# Mutating a nanobody against a peptidase S24/S26 domain protein

The target is a Peptidase S24/S26A/S26B/S26C domain-containing protein from Bacteroidota.

Target sequence: MLQLLSERENEMYEPLQQPGATSGFPSPAQDYTQKRLHISQLLITDPTNTHYFRARGEELNKFHIRDNNILIVDKSIRLYHGATVICHAEGTWMIREVLLHQQDVLLSDKQNNLINLRHTQTRYTLWGVITWTCHNLHK

Starting nanobody, the first template, with both chains numbered sequentially: QVQLQESGGGLVQAGGSLRLSCVASGRSISDLYMVWFRQAPGKERKFVAAIAGRGTDYAESVKGRFTISRDNAKNTVHLQMNSLKPEDTAVYYCHSAPYGSRDTYWGKGTQVTVSS

Structure prediction before any mutation:
């Protein structure tokens, strides 16, 4: 099960770099602070089109997505062969790999399901490309 | 780097059967998806059948007549073609890519000719 997360996204983009007074001698801590990356700057290319989902269950292990993982989804990325996408059909969110072959678009769950979108009457919305999965090791 | 080699094509009478094979090297087919395409003279290349994991899909024109399968031990994908028709005449291509990869690989093709 996939749950869209949408509140407080702006707080994730706050920069970690701060303008700092220097003491005239760089210290290892000051050098580290000046080189510190804000994680959202590393992971998020287009904040306006970036959305987050929480994954539930173990059905997504073939995608290296575990229970309680946070998925970073970018709706601005153009589809490409081999992309992992979140898509929607008949009220259900699902994760698929996109396989592009000329005019054929195939969706695979890497297990038991493969569908060619040219052969189905079901309307799929390829909603966004998953760029990252975040797994919390601290419980 | 994946290399693909098709075999099993030939001349067959309408109503007959052929079994195509595609042997992959450089990677286990368990890490690949595999697709058969075909191209008739003067026509664009068209999808025939695909296998990914246990999932399969077929073009409507071959559904019920063709069966795609894989043999992981021989690193081979097969296309069993039954009840062949003259319109099945084409060069059949094996096509593959690793999961999650943007790179794709094609075989050189094998000719299937169905005479009436």
């Amino acid at each position: 099960m996939l749950q869209l997360l949408s509140e407080r996204e702006n707080e994730m983009y706050e920069p970690l770099q701060q303008p700092g007074a220097t003491s005239g001698f760089p210290s290892p801590a000051q050098d580290y602070t000046q080189k510190r990356l804000h994680i959202s700057q590393l992971l998020i290319t287009d904040p306006t089109n970036t959305h987050y989902f929480r994954a539930r269950g173990e059905e997504l292990n073939k995608f290296h997505i575990r229970d309680n993982n946070i998925l970073i989804v970018d709706k601005s990325i153009r589809l490409y062969h081999g992309a992992t996408v979140i898509c929607h059909a008949e009220g259900t969110w699902m994760i698929r790999e996109v396989l592009l072959h000329q005019q054929d678009v195939l969706l695979s769950d890497k297990q038991n399901n493969l569908i060619n979108l040219r052969h189905t009457q079901t309307r799929y919305t390829l909603w966004g490309v998953i760029t990252w999965t975040c797994h919390n090791l601290h419980k | 780097q994946v290399q693909l080699q098709e075999s099993g094509g030939g001349l067959v009478q309408a109503g007959g059967s052929l079994r195509l094979s595609c042997v992959a090297s450089g990677r286990s087919i368990s890490d690949l998806y595999m697709v058969w395409f075909r191209q008739a003279p003067g026509k664009e290349r068209k999808f025939v059948a695909a296998i990914a994991g246990r999932g399969t899909d077929y073009a409507e024109s071959v559904k019920g007549r063709f069966t795609i399968s894989r043999d992981n031990a021989k690193n081979t994908v097969h296309l069993q073609m039954n009840s062949l028709k003259p319109e099945d005449t084409a060069v059949y291509y094996c096509h593959s890519a690793p999961y999650g990869s943007r790179d794709t690989y094609w075989g050189k093709g094998t000719q299937v000719t169905v005479s009436s």

All structures and binding outcomes below are computed by models; none has been measured.

## 1. R102Y

The first candidate carries one mutation in the binder's CDR3. In the template, R102 lies against the target's Y80.

The candidate ranks lower, so the template stays. The model does not settle on a position for the new tyrosine. Arginine brings a positive charge to an aromatic neighbor, and losing that pairing may be the cost.

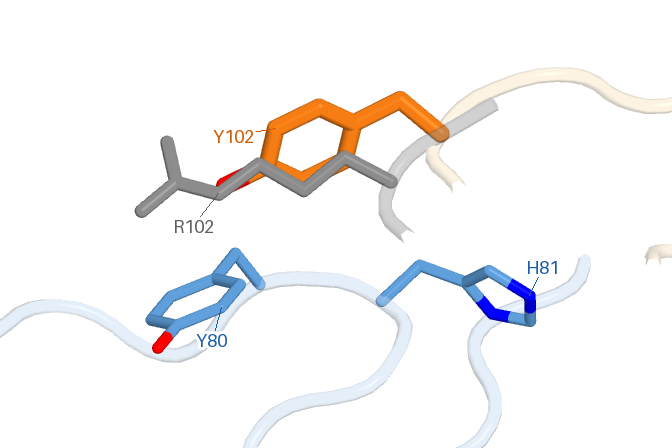
Close-up of R102Y, with the old side chain in gray, the new one in orange and the target's Y80 and H81 in blue. These views use one predicted model apiece and draw its polar contacts as dashes; a bond that most other predictions lack is treated as absent in the text.

## 2. R102F

The same binder residue changes again, this time to phenylalanine, which is aromatic like tyrosine but has no hydroxyl. The residue it replaces is still the arginine resting on the target's Y80.

Computed binding goes down, and the template is kept. The placement of F102 is uncertain too. As with tyrosine, the arginine's charge is gone, which probably matters more than whether the new ring has a hydroxyl.

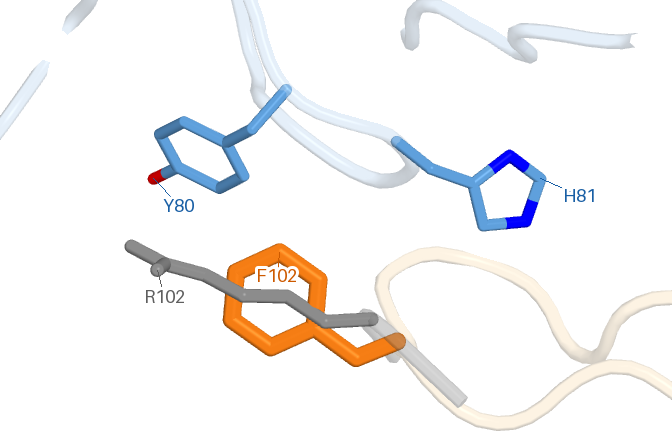
Close-up of R102F beside the target's Y80 and H81.

## 3. G55T + G100Y

Two binder glycines are replaced. G55, in CDR2, only grazes the target's Q111, N112, N113 and L114. G100, in CDR3, makes a backbone H-bond to the target's E97.

This candidate is inferior to the template by the score and is not carried forward. Neither new side chain is placed reliably. Both mutations add bulk where there was none, which may crowd the interface, but the pair cannot show which one does the harm.

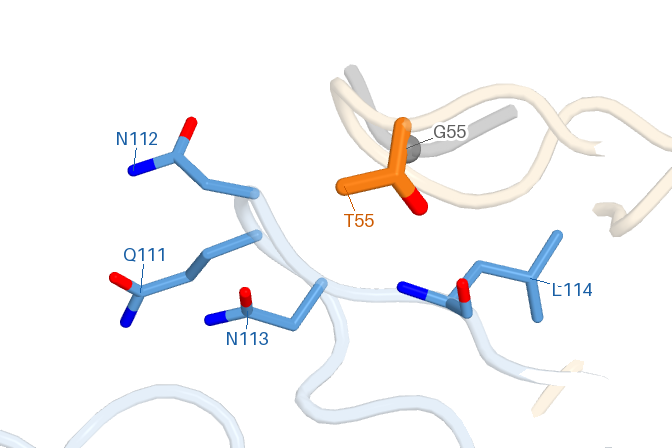
Close-up of G55T, laid onto the pose of the earlier design, with the target's Q111, N112, N113 and L114.

## 4. Y99H + R102Y

Both mutations are in the binder's CDR3. Y99 rests on the target's E97 and K110, while R102 covers Y80.

The pair is expected to reduce affinity, and the template does not change. The model gives no dependable position for either new residue. R102Y already ranks lower by itself, so this result says little about histidine at 99.

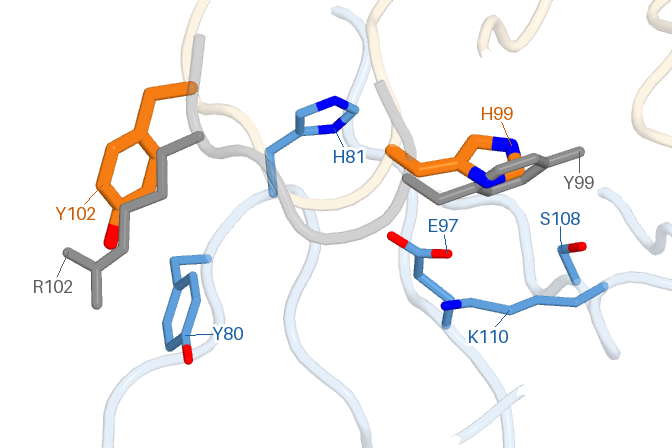
Close-up of Y99H and R102Y with the target's Y80, H81, E97, S108 and K110.

## 5. D57Y + H95M

Here one mutation is in CDR2 and the other in CDR3. The binder's D57 touches the target's N116 and H-bonds to H119. H95 contacts the target's H101 and H-bonds to it.

The candidate ranks far higher, and both mutations enter the template. Y57 now spreads over the target's L114, I115, N116 and H119, and its side chain H-bonds to the backbone of N116 and T120. M95 leaves H101 for L99, while the binder's W106 moves onto H101. A likely reason is that less polar side chains suit the leucines and isoleucine here, though the two contributions are not separated.

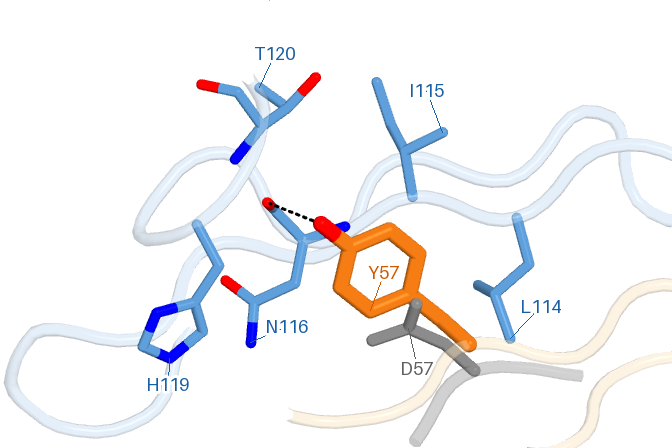
Close-up of D57Y with the target's L114, I115, N116, H119 and T120.

## 6. Y57F + R102G

The binder's new Y57 loses its hydroxyl, and R102 loses its whole side chain. Before the change, Y57 has the contacts and H-bonds just described, and R102 sits on the target's Y80.

By the score, this candidate is far inferior, and Y57 and R102 both remain. The predicted position of F57 is unreliable, and so is that of G102. Glycine cannot replace arginine's contact with Y80, which may contribute, but the contacts cannot divide the loss between the two mutations.

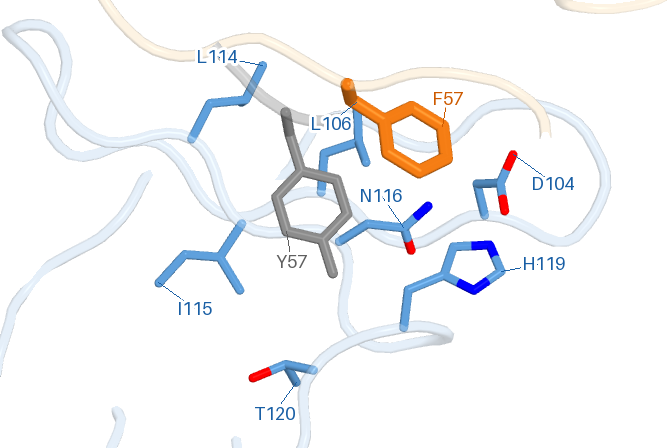
Close-up of Y57F with the target's D104, L106, L114, I115, N116, H119 and T120.

## 7. Y57V

This candidate tests position 57 alone, replacing the binder's tyrosine with a much smaller, nonpolar valine. The tyrosine covers the target's L114, I115, N116 and H119 and H-bonds to the backbone of N116 and T120.

Computed binding goes up, and V57 joins the template. Valine keeps L114, I115 and N116 but gives up both H-bonds and the contact with H119, which the binder's F47 now takes over. Y99 also backs away from K110. A compact nonpolar side chain probably fits this patch better than a large ring.

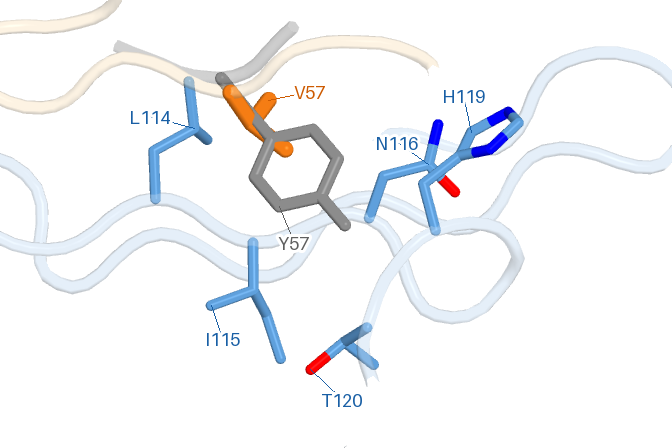
Close-up of Y57V with the target's L114, I115, N116, H119 and T120.

## 8. G55N + G100A

The two binder glycines change again, to smaller residues than before. G55 still skims the target's Q111, N112, N113 and L114, and G100 still makes its backbone H-bond to E97.

The candidate ranks lower, leaving the template as it was. N55 does gain an H-bond to the backbone of Q111 and contacts with N112 and N113, and A100 keeps the backbone H-bond to E97. Y33 and E60 also gain H-bonds, to S108 and H119. However, the binder's A52 loses L114, and R54 loses both its H-bond with Q111 and its contact with N112. Those losses may outweigh the gains.

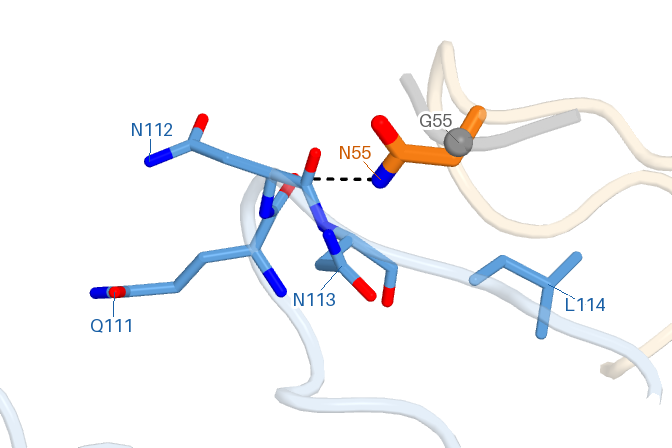
Close-up of G55N with the target's Q111, N112, N113 and L114.

## 9. A50F + A59Q

Both mutations enlarge small CDR2 residues of the binder. A50 lightly meets the target's L106 and L114, and A59 rests on H119.

This pair is expected to reduce affinity by a large margin, so both alanines stay. The model is unsure where either new side chain goes. Phenylalanine is far larger than alanine and may not fit beside the leucines, though the glutamine could share the blame.

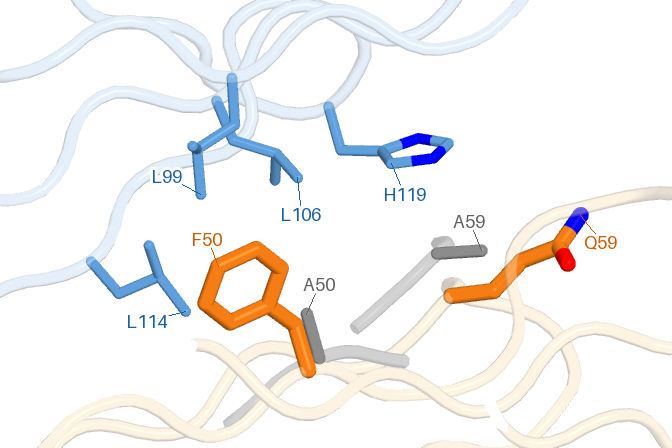
Close-up of A50F and A59Q with the target's L99, L106, L114 and H119.

## 10. I51V + G53K

In the binder's CDR2, I51 loses a little bulk and G53 gains a long, charged side chain. I51 has a marginal contact with the target's L114, and G53 has one with Q111.

The score is essentially unchanged, and the template is retained. V51 still only brushes L114, while K53 settles against Q111. Y33, G55 and E60 gain H-bonds to the target, but A52 loses L114. These gains and losses may roughly cancel.

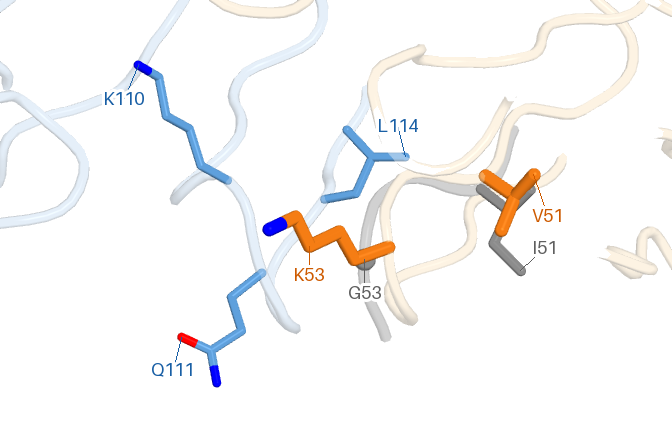
Close-up of G53K and I51V with the target's K110, Q111 and L114.

## 11. G53T + G55Y

Two nearby CDR2 glycines of the binder take on side chains. G53 grazes the target's Q111, and G55 skims Q111, N112, N113 and L114.

Computed binding goes down sharply, and both glycines are kept. No trustworthy position emerges for T53 or Y55. Lysine at 53 is tolerated in the previous candidate, so the bulky ring at 55 is a plausible culprit, but this pair cannot prove it.

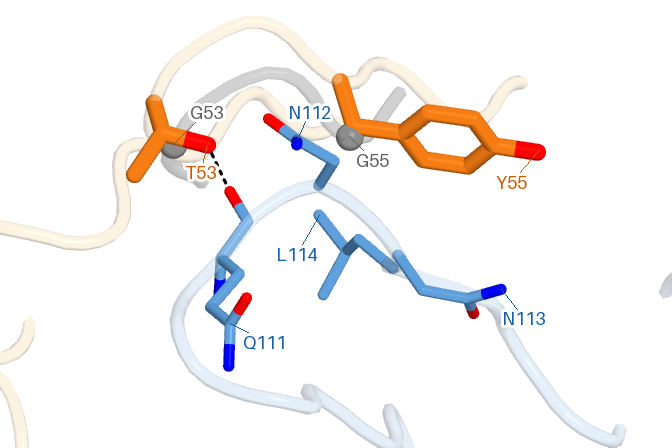
Close-up of G55Y and G53T with the target's Q111, N112, N113 and L114.

## 12. Y33F + A50L

The binder's CDR1 residue Y33 loses its hydroxyl, and A50 in CDR2 gains bulk. In the template, Y33 contacts the target's E97, L99 and S108 and H-bonds to E97. A50 lightly meets L106 and L114.

The candidate ranks far lower, so neither mutation is adopted. The modelled positions of F33 and L50 are both in doubt. Phenylalanine's side chain cannot H-bond to E97, a likely cost, but the larger residue at 50 may also hurt.

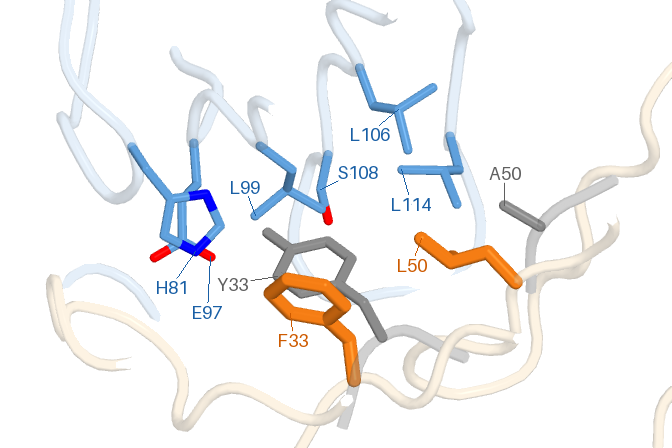
Close-up of Y33F and A50L with the target's H81, E97, L99, L106, S108 and L114.

## 13. Y99K + T104H

Both positions belong to the binder's CDR3. Y99 now has only a slight contact with the target's E97, and T104 sits against H81.

By the score, the candidate is inferior, and the template holds. K99 comes no closer to E97. H104 keeps H81 and adds an H-bond to the backbone of the target's L100. The contacts do not explain the lower rank.

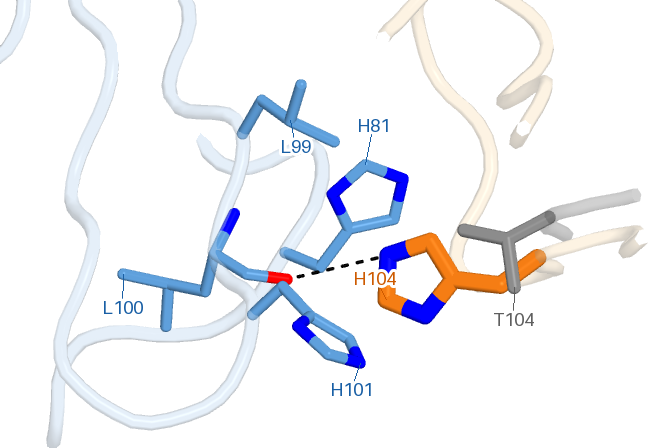
Close-up of T104H with the target's H81, L99, L100 and H101.

## 14. G100N

This single mutation gives the binder's G100 a polar, uncharged side chain. The glycine makes a backbone H-bond to the target's E97.

The candidate ranks about level with the template, which is kept. N100 preserves that backbone H-bond and adds another to K110, and Y99 returns to K110. The added contacts bring no clear predicted gain, and the model does not show why.

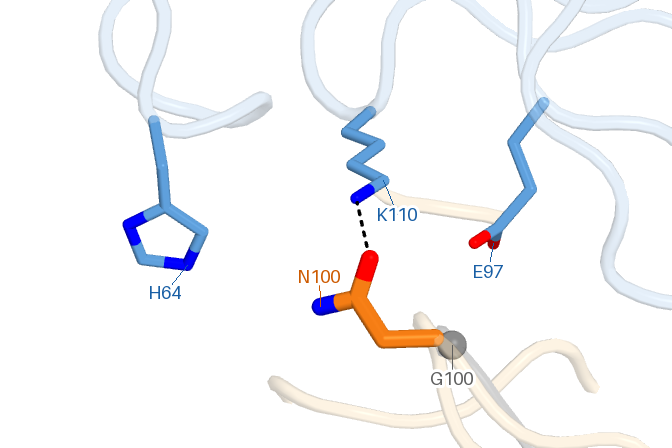
Close-up of G100N with the target's H64, E97 and K110.

## 15. A97G + Y99N

Two CDR3 residues of the binder shrink. A97 has slight contact with the target's H81 and L99, and Y99 has slight contact with E97.

The pair is expected to reduce affinity, and the template is unchanged. G97 has no lasting contact with the target, while N99 moves onto K110. The binder's Y33 shifts too, trading E97 and S108 for H81. Losing Y33's H-bond to E97 may matter, but the cause remains uncertain.

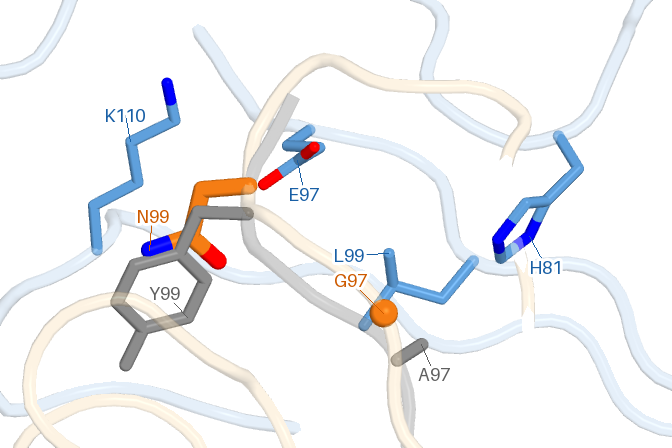
Close-up of Y99N and A97G with the target's H81, E97, L99 and K110.

## 16. G100K

The binder's G100 now receives a long, positively charged side chain. As before, the glycine offers the target's E97 a backbone H-bond.

Computed binding goes down, and G100 stays. The backbone H-bond survives, Y33 gains one to the backbone of E97, and Y99 reaches E97 and K110. However, K100 also lies close to the target's K110, and repulsion between the two positive charges is the likely problem.

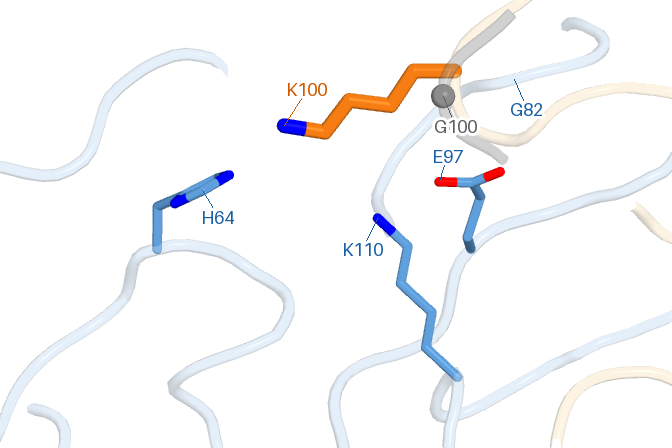
Close-up of G100K with the target's H64, G82, E97 and K110.

## 17. Y33W + Y99F

Two aromatic residues of the binder are exchanged for other aromatics. Y33 contacts the target's E97, L99 and S108 and H-bonds to E97, while Y99 just reaches E97.

The candidate is superior by the score, and both mutations join the template. W33 keeps the H-bond to E97 and extends across V98, L99, L106, L107, S108 and L114. F99 lies against E97 and K110. R54 gains an H-bond to N112, and G55 gains one with Q111, backbone to backbone. Tryptophan's larger surface probably suits this largely nonpolar patch, though F99 may also contribute.

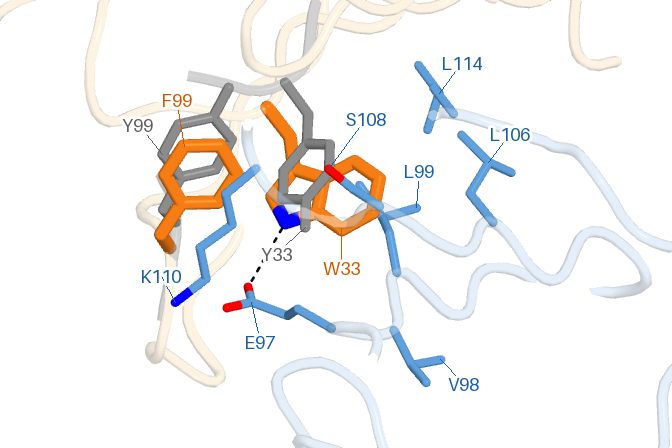
Close-up of Y33W and Y99F with the target's E97, V98, L99, L106, S108, K110 and L114.

## The best design

This last template is the best design of the run and ranks far higher than the starting nanobody. It carries Y33W, D57V, H95M and Y99F.

Final sequence: QVQLQESGGGLVQAGGSLRLSCVASGRSISDLWMVWFRQAPGKERKFVAAIAGRGTVYAESVKGRFTISRDNAKNTVHLQMNSLKPEDTAVYYCMSAPFGSRDTYWGKGTQVTVSS

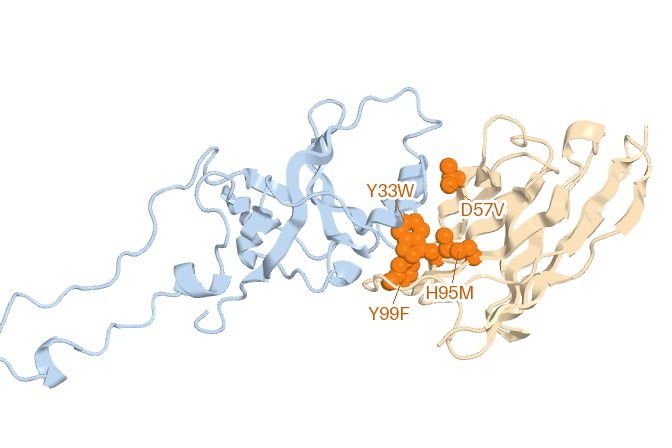
The whole final complex, with the target in pale blue, the binder in pale orange and the side chains that differ from the start as orange spheres.

## What this target wants from a binder

The predictions favor a broad aromatic residue at binder position 33 that can also H-bond to the target's E97. Tryptophan does both, covering the leucines around L99, L106 and L114. Position 57 favors a compact nonpolar side chain against L114 and I115: valine outranks tyrosine in a direct comparison. Methionine at 95, against L99, belongs to a much improved pair, but its own share is unknown. The same doubt applies to phenylalanine at 99, where histidine, lysine and asparagine all appear in lower-ranking pairs.

Arginine is favored at 102, beside the target's Y80. Tyrosine and phenylalanine each rank lower there alone, and glycine does so in a pair. At 100, the backbone H-bond to E97 is worth keeping. Asparagine is tolerated, but a positive charge near K110 is best avoided.

Small residues look safest at 50 and 55. Every larger replacement there ranks lower, though always alongside a second mutation. Position 53 seems more permissive, since lysine there, paired with I51V, leaves the ranking unchanged. Finally, an added contact is no guarantee: several candidates gain H-bonds without any predicted improvement.